A minibinder against ribosomal silencing factor RsfS

Target, RsfS from the Terrabacteria group: MTKALRAAAVAEDRRAEDVIILDLRDQTLVTDYFVICTGTSRVQIRAIIEAVAEALADHGPRGLREGDESAQWVLLDHGDVVVHVFGPEARAFYRLERLWAEATVVSR

Starting binder, 68 residues: MTLEEPARSFLRFLAYLARKYKRLYGEIDERFIRYILFPIDDFLENAREYEEEQRRRHRREGGHHHHQ

The predicted pose of the binder on its target:
């Protein structure tokens, strides 16, 4: 929980849009939380991911990155938290938050 | 946007899930396979919605009535 809240706050500080946290602990797939947000450009997507990775370094080593800014979807796997940064069209296309209907959106 | 890039990115995400699942649980099994069926169906629906929206935009931008 704490790591997910910090990732969300850092993303917001970098002006990420539509930042949400999904609680996946009752799901058995691969992680405890998703943090999902939107960056409006390739440069901003990179800036958000880099800021979150740096901020989460206090909670262990830097995480693994998948995807890239040219694809308009980058994720940072930090173990029990996975952070997703989408471009606006990709965010609207995937609506990733809908894929886990049993997940709880964490209030902030 | 075309559907090629979203499809490529989606497949990359499924591959990531498989790698992490295998790392956590030792192998790919029926539980994992069943779990990804929903994301696949959802992607197909999103693709249909995208194509329908493109057709709708063409009707509005063309400024003419379709009669066939």
């Amino acid at each position: 929980m704490t790591k997910a809240l910090r990732a969300a706050a850092v993303a917001e500080d970098r002006r990420a849009e539509d930042v949400i946290i999904l609680d996946l602990r009752d799901q058995t797939l691969v992680t405890d939380y998703f943090v999902i947000c939107t960056g409006t450009s390739r440069v901003q997507i990179r800036a958000i991911i880099e800021a979150v990775a740096e901020a989460l370094a206090d909670h262990g080593p830097r995480g693994l990155r998948e995807g890239d800014e040219s694809a308009q979807w980058v994720l940072l796997d930090h173990g029990d938290v996975v952070v997703h940064v989408f471009g606006p069209e990709a965010r609207a296309f995937y609506r990733l938050e809908r894929l886990w209907a049993e997940a709880t959106v964490v209030s902030r | 946007m075309t559907l090629e890039e979203p499809a490529r990115s989606f497949l990359r995400f499924l591959a990531y899930l498989a790698r992490k699942y295998k790392r956590l649980y030792g192998e790919i099994d029926e539980r994992f396979i069943r779990y990804i069926l929903f994301p696949i169906d959802d992607f197909l629906e999103n693709a249909r919605e995208y194509e329908e929206e493109q057709r709708r935009r063409h009707r509005r931008e063309g400024g003419h009535h379709h009669h066939q």

The site combined a hydrophobic helical patch (target Phe93, Tyr94 and Leu99), a strand surface (Trp73, Leu75 and His84, beside acidic Glu66 and Asp77), and a loop bearing Leu29 and Val30. Two binder helices lay across it. All structures and binding outcomes here were computed, and none was measured. Each mutant was compared with the reference, the best binder up to that point.

1. Changing methionine 1 to leucine, in the binder's terminal loop, was predicted to be harmful. Methionine had rested against target Phe93, whereas the branched leucine found no lasting partner. Binder Leu3 also left Phe93, suggesting that the chain end had shifted.

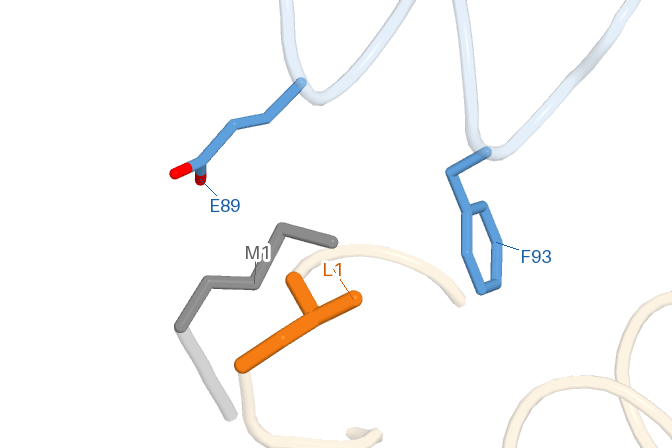
Methionine 1 to leucine near target Glu89 and Phe93, with the old side chain gray, the new one orange and target residues blue. In every panel, a dashed line is a polar contact in that particular model; the text goes by what most predictions agree on, which may be fewer bonds.

2. With arginine 12 to tyrosine, in the first helix, the mutant was predicted to bind worse. The flexible arginine had lain against target Gly67, and the ring kept no stable contact. Binder Glu5 now sat near target Asp68, a possible source of repulsion.

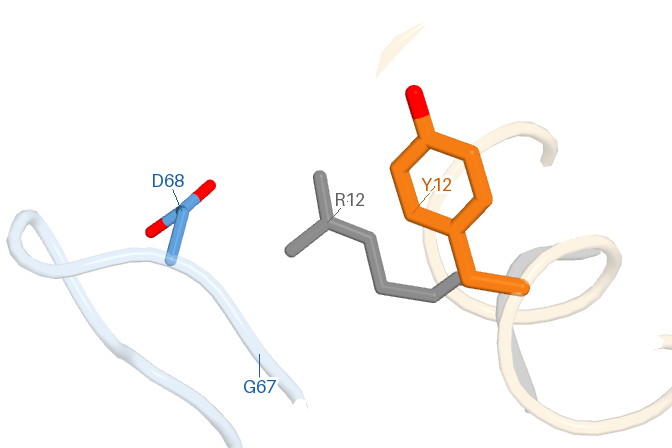
Arginine 12 to tyrosine, with target Gly67 and Asp68.

3. Four first-helix changes, glutamate 5 to phenylalanine, serine 9 to leucine, phenylalanine 13 to tyrosine and tyrosine 25 to tryptophan, were together predicted to be very harmful. Leu9 gained contact with target Ala71 and Trp73, and Trp25 hydrogen-bonded to the target's Leu29 backbone. However, Phe5 lost target Ala71, Tyr13 lost target Leu75, and the second helix loosened its hold. The added bulk may have unseated the binder.

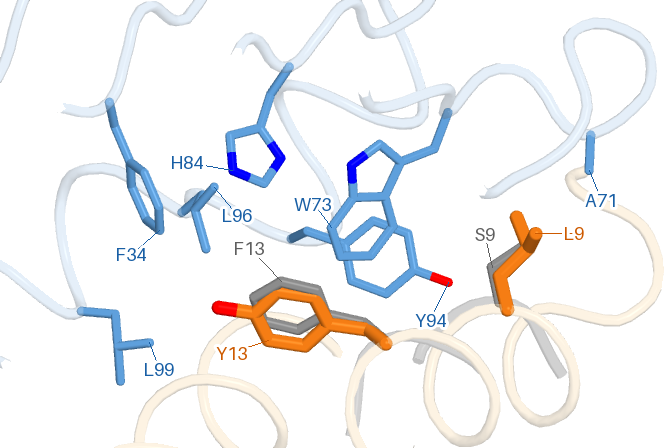
Phenylalanine 13 to tyrosine and serine 9 to leucine, with target residues including Ala71, Trp73 and His84.

4. Glutamate 5 to glutamine with phenylalanine 13 to tyrosine was predicted to bind better, and became the reference. Gln5 stayed against target Ala71 while shedding a negative charge near an acidic surface. Tyr13 kept target Trp73, Leu75 and His84, though not Leu96. Either change could have helped, and Tyr13 alone seemed unlikely to explain the previous result.

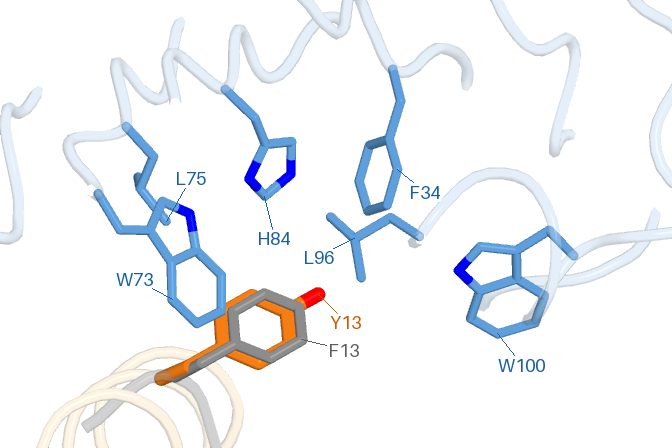
Phenylalanine 13 to tyrosine, with target residues including Trp73, Leu75 and His84.

5. Proline 6 to tyrosine, early in the first helix, was predicted to be helpful and was carried forward. Tyrosine preserved the contact with target Phe93 and the backbone hydrogen bond to Tyr94, and added side-chain contact with Ala90 and Tyr94. Its ring probably covered this hydrophobic patch more fully.

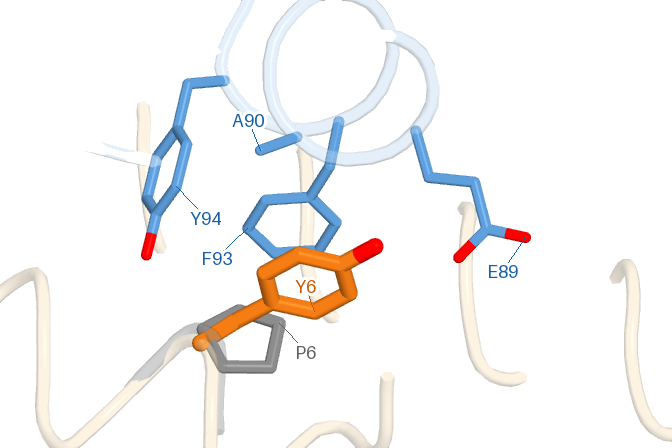
Proline 6 to tyrosine, with target Glu89, Ala90, Phe93 and Tyr94.

6. The mutant combining methionine 1 to isoleucine, leucine 3 to phenylalanine, tyrosine 16 to tryptophan and lysine 20 to tyrosine was predicted to bind far worse. It could not be placed reliably on the target. In the reference's first helix, Tyr16 had hydrogen-bonded to target Asp77, while Lys20 formed a salt bridge with it and bonded to the target backbone at Val30 and Gly79. Disrupting that network was a plausible but unproven cause.

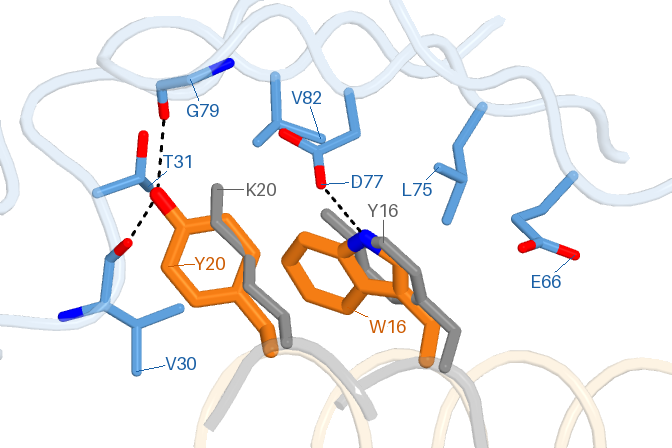
Tyrosine 16 to tryptophan and lysine 20 to tyrosine, with target residues including Val30, Asp77 and Gly79.

7. Leucine 3 to asparagine, at the start of the first helix, was predicted to be very harmful. Leucine had covered target Phe93, but asparagine did not stay in contact, and binder Asn46 left that ring too. A small polar amide was probably a poor partner for the aromatic surface.

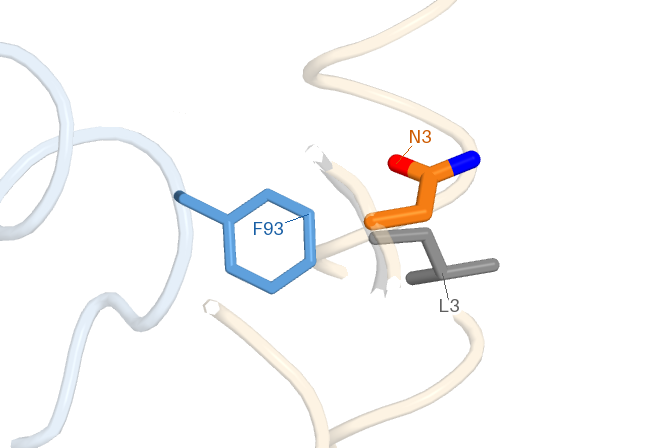
Leucine 3 to asparagine, with target Phe93.

8. Tyrosine 6 to histidine, arginine 12 to alanine, lysine 20 to arginine and, in the second helix, alanine 47 to glutamine were jointly predicted to make binding much worse. No dependable bound arrangement emerged. The changes removed Arg12's salt bridge to target Asp68 and altered both the ring on target Phe93 and the cation at Asp77, so their effects could not be separated.

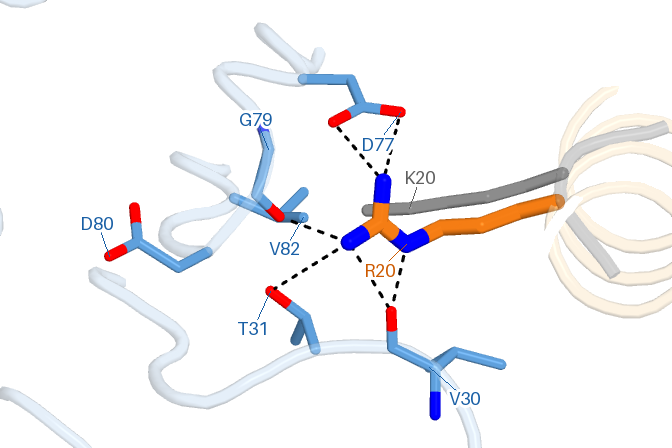
Lysine 20 to arginine, with target residues including Val30, Asp77 and Gly79.

9. Tyrosine 6 to valine, paired with arginine 31 to lysine in the second helix, was also predicted to bind far worse. Val6 retained target Phe93 and Tyr94 but fell short of Ala90, and binder Met1 moved onto that patch. Lys31 only grazed target Leu29, where arginine had rested. Given the fifth mutant, losing the ring seemed the likelier cause.

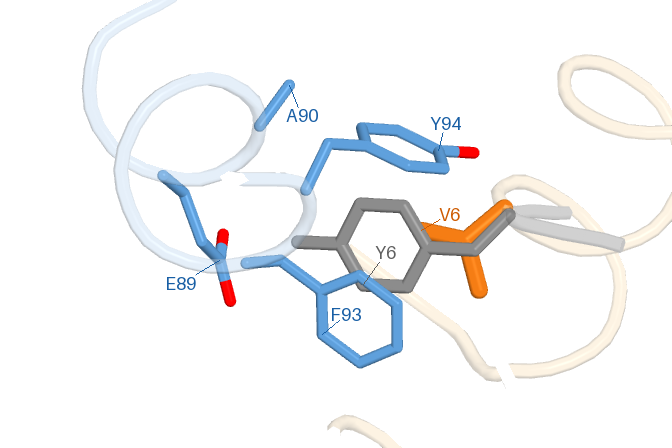
Tyrosine 6 to valine, with target Glu89, Ala90, Phe93 and Tyr94.

10. Worse binding was predicted for arginine 12 to lysine, arginine 23 to serine, proline 39 to phenylalanine and asparagine 46 to glutamate together. In the second helix, Phe39 reached target Trp100, and Glu46 formed salt bridges with target Arg95 and Arg98. But Glu46 could not donate asparagine's hydrogen bonds to the target backbone at Phe93 and Tyr94, and Lys12 lost target Asp68. Those losses may have outweighed the gains. Position 23 remained out of contact.

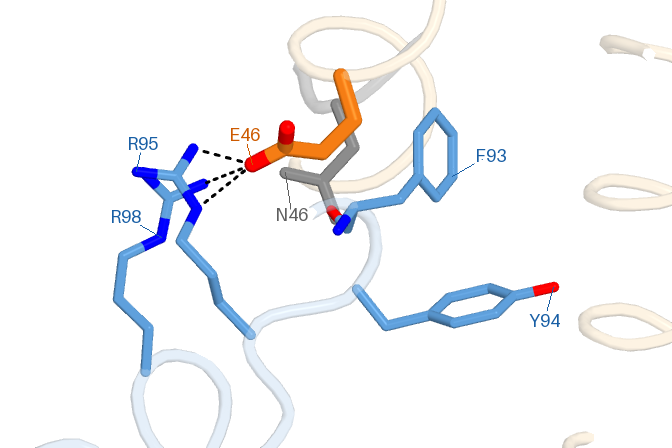
Asparagine 46 to glutamate, with target Phe93, Tyr94, Arg95 and Arg98.

11. Isoleucine 28 to phenylalanine, in a loop, came with proline 39 to isoleucine, tyrosine 50 to tryptophan and arginine 59 to glycine, in the second helix. This mutant was predicted to bind better and became the reference. Trp50 offered a broader ring to target Phe93, and binder Phe38 gained target Trp100. Ile39 touched target Leu99 less than proline had, while positions 28 and 59 stayed clear. The contacts did not single out a cause.

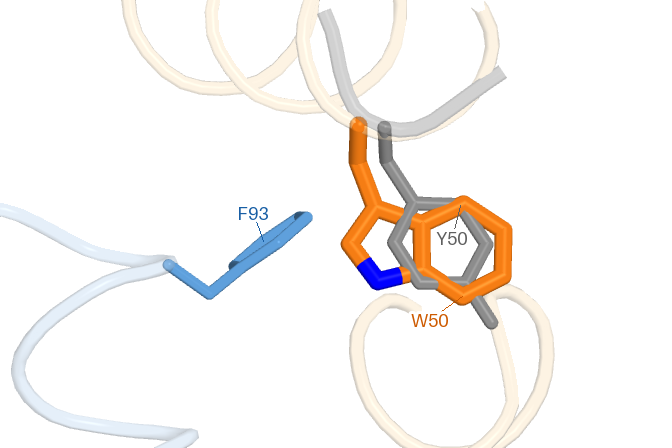
Tyrosine 50 to tryptophan, with target Phe93.

12. Tyrosine 16 to isoleucine with glutamate 45 to phenylalanine was predicted to be very harmful. Ile16 still met target Glu66 and Leu75 but, lacking a hydroxyl, lost the hydrogen bond to Asp77. In the second helix, Phe45 lay against target Arg98, whose salt bridge with binder Glu49 disappeared. Either polar loss could have mattered.

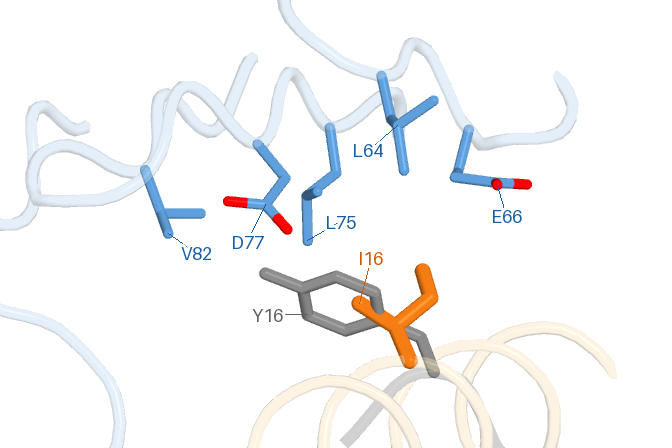
Tyrosine 16 to isoleucine, with target residues including Glu66, Leu75 and Asp77.

13. Leucine 17 to glutamate, in the first helix, was predicted to be harmless but was not kept. Both residues merely brushed target Val30, which may explain why the charge was tolerated. Binder Tyr21 lost target Leu29, and binder Tyr35 lost target Thr28, without evident cost.

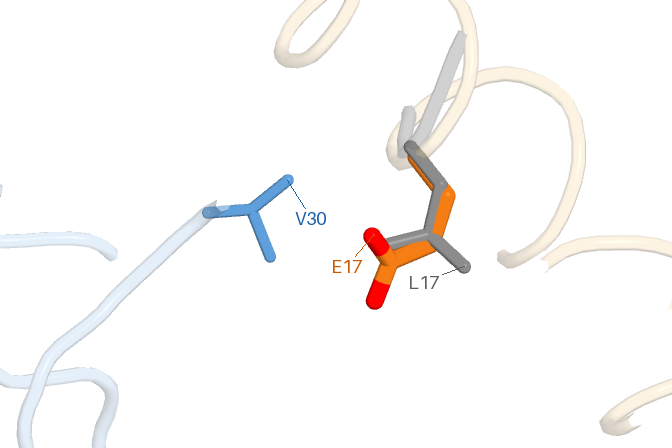
Leucine 17 to glutamate, with target Val30.

14. Arginine 31 to asparagine left predicted binding about the same, and the reference stood. The shorter side chain gave up most of the contact with target Leu29. That contact therefore seemed dispensable, which pointed further toward position 6 in the ninth mutant.

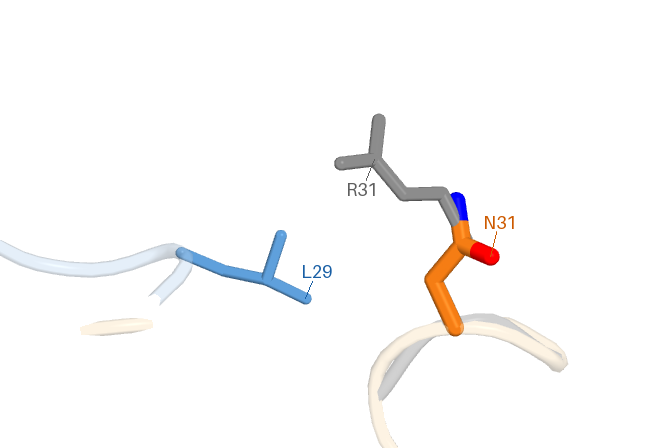
Arginine 31 to asparagine, with target Leu29.

15. Serine 9 to alanine was predicted to be neutral and was not adopted. Both small residues sat lightly against target Ala71, Trp73 and Tyr94, so the hydroxyl apparently contributed little.

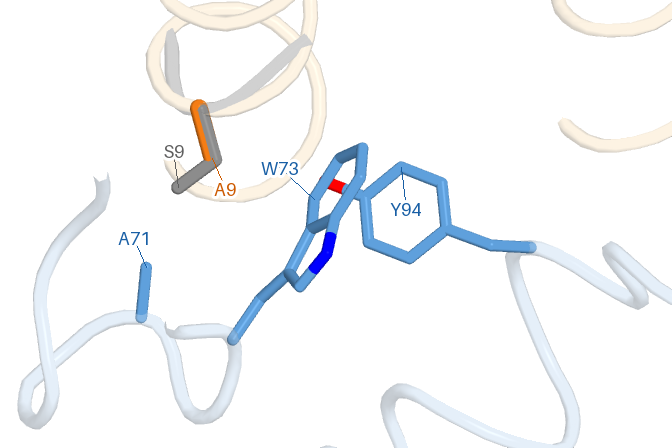
Serine 9 to alanine, with target Ala71, Trp73 and Tyr94.

16. Tyrosine 6 to asparagine, arginine 19 to lysine, aspartate 42 to glutamate and glutamate 45 to aspartate were together predicted to bind far worse. Asn6 kept its backbone bond but lost side-chain contact with target Ala90 and Tyr94. Lys19, in the first helix, and Glu42, in the second, lost salt bridges to target Glu66 and Arg98 respectively, and Asp45 was out of contact. Preserving charge had not preserved the pairings, perhaps because reach and shape differed.

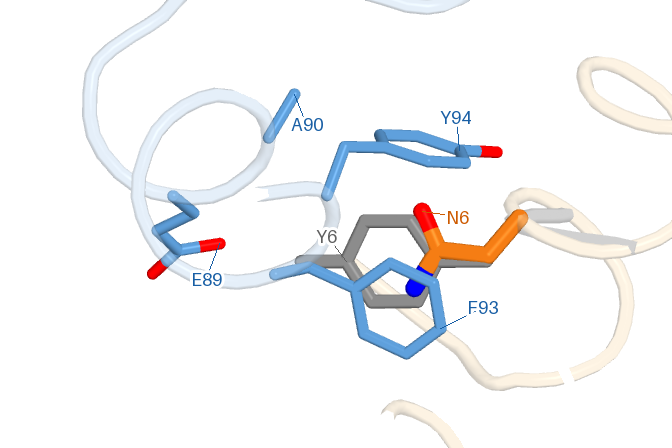
Tyrosine 6 to asparagine, with target Glu89, Ala90, Phe93 and Tyr94.

The best design overall was the eleventh mutant, predicted to bind far better than the start, with a confidently modelled interface. It carried Gln5, Tyr6, Tyr13, Phe28, Ile39, Trp50 and Gly59.

Final binder: MTLEQYARSFLRYLAYLARKYKRLYGEFDERFIRYILFIIDDFLENAREWEEEQRRRHGREGGHHHHQ

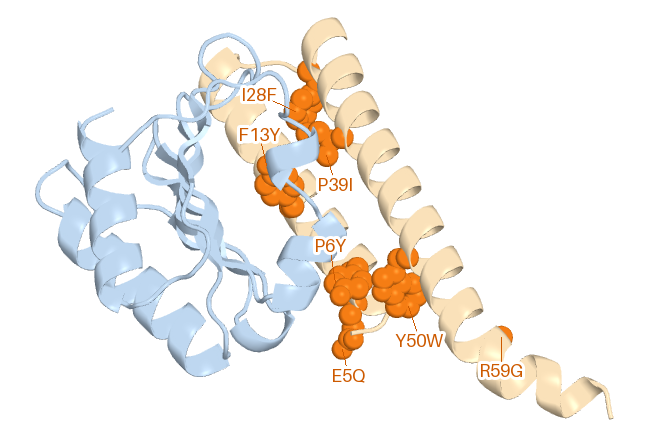
The final complex, with the target pale blue, the binder pale orange and side chains differing from the start as orange spheres.

The predictions favored hydrophobic cover for target Phe93 and its neighbors, most clearly from tyrosine at binder position 6 and leucine at 3, accompanied by Phe43 and Trp50. Binder Tyr13 covered the target strands, while Tyr21, Leu24, Tyr25 and Tyr35 surrounded the target's Leu29 loop, though most of these were never varied.

The favored polar residues, judged largely from combined changes, were binder Tyr16 and Lys20 at target Asp77, Arg19 at target Glu66, Asp42 and Glu49 at target Arg98, and Asn46 as a donor to the target backbone. Binder positions 17 and 31 tolerated polar replacements, and position 9 accepted either small residue. The predictions argued against a small polar residue at 3, smaller side chains at 6, replacing Met1 or Arg12, adding several bulky groups to the first helix at once, and assuming that a like-charged substitute would keep a salt bridge.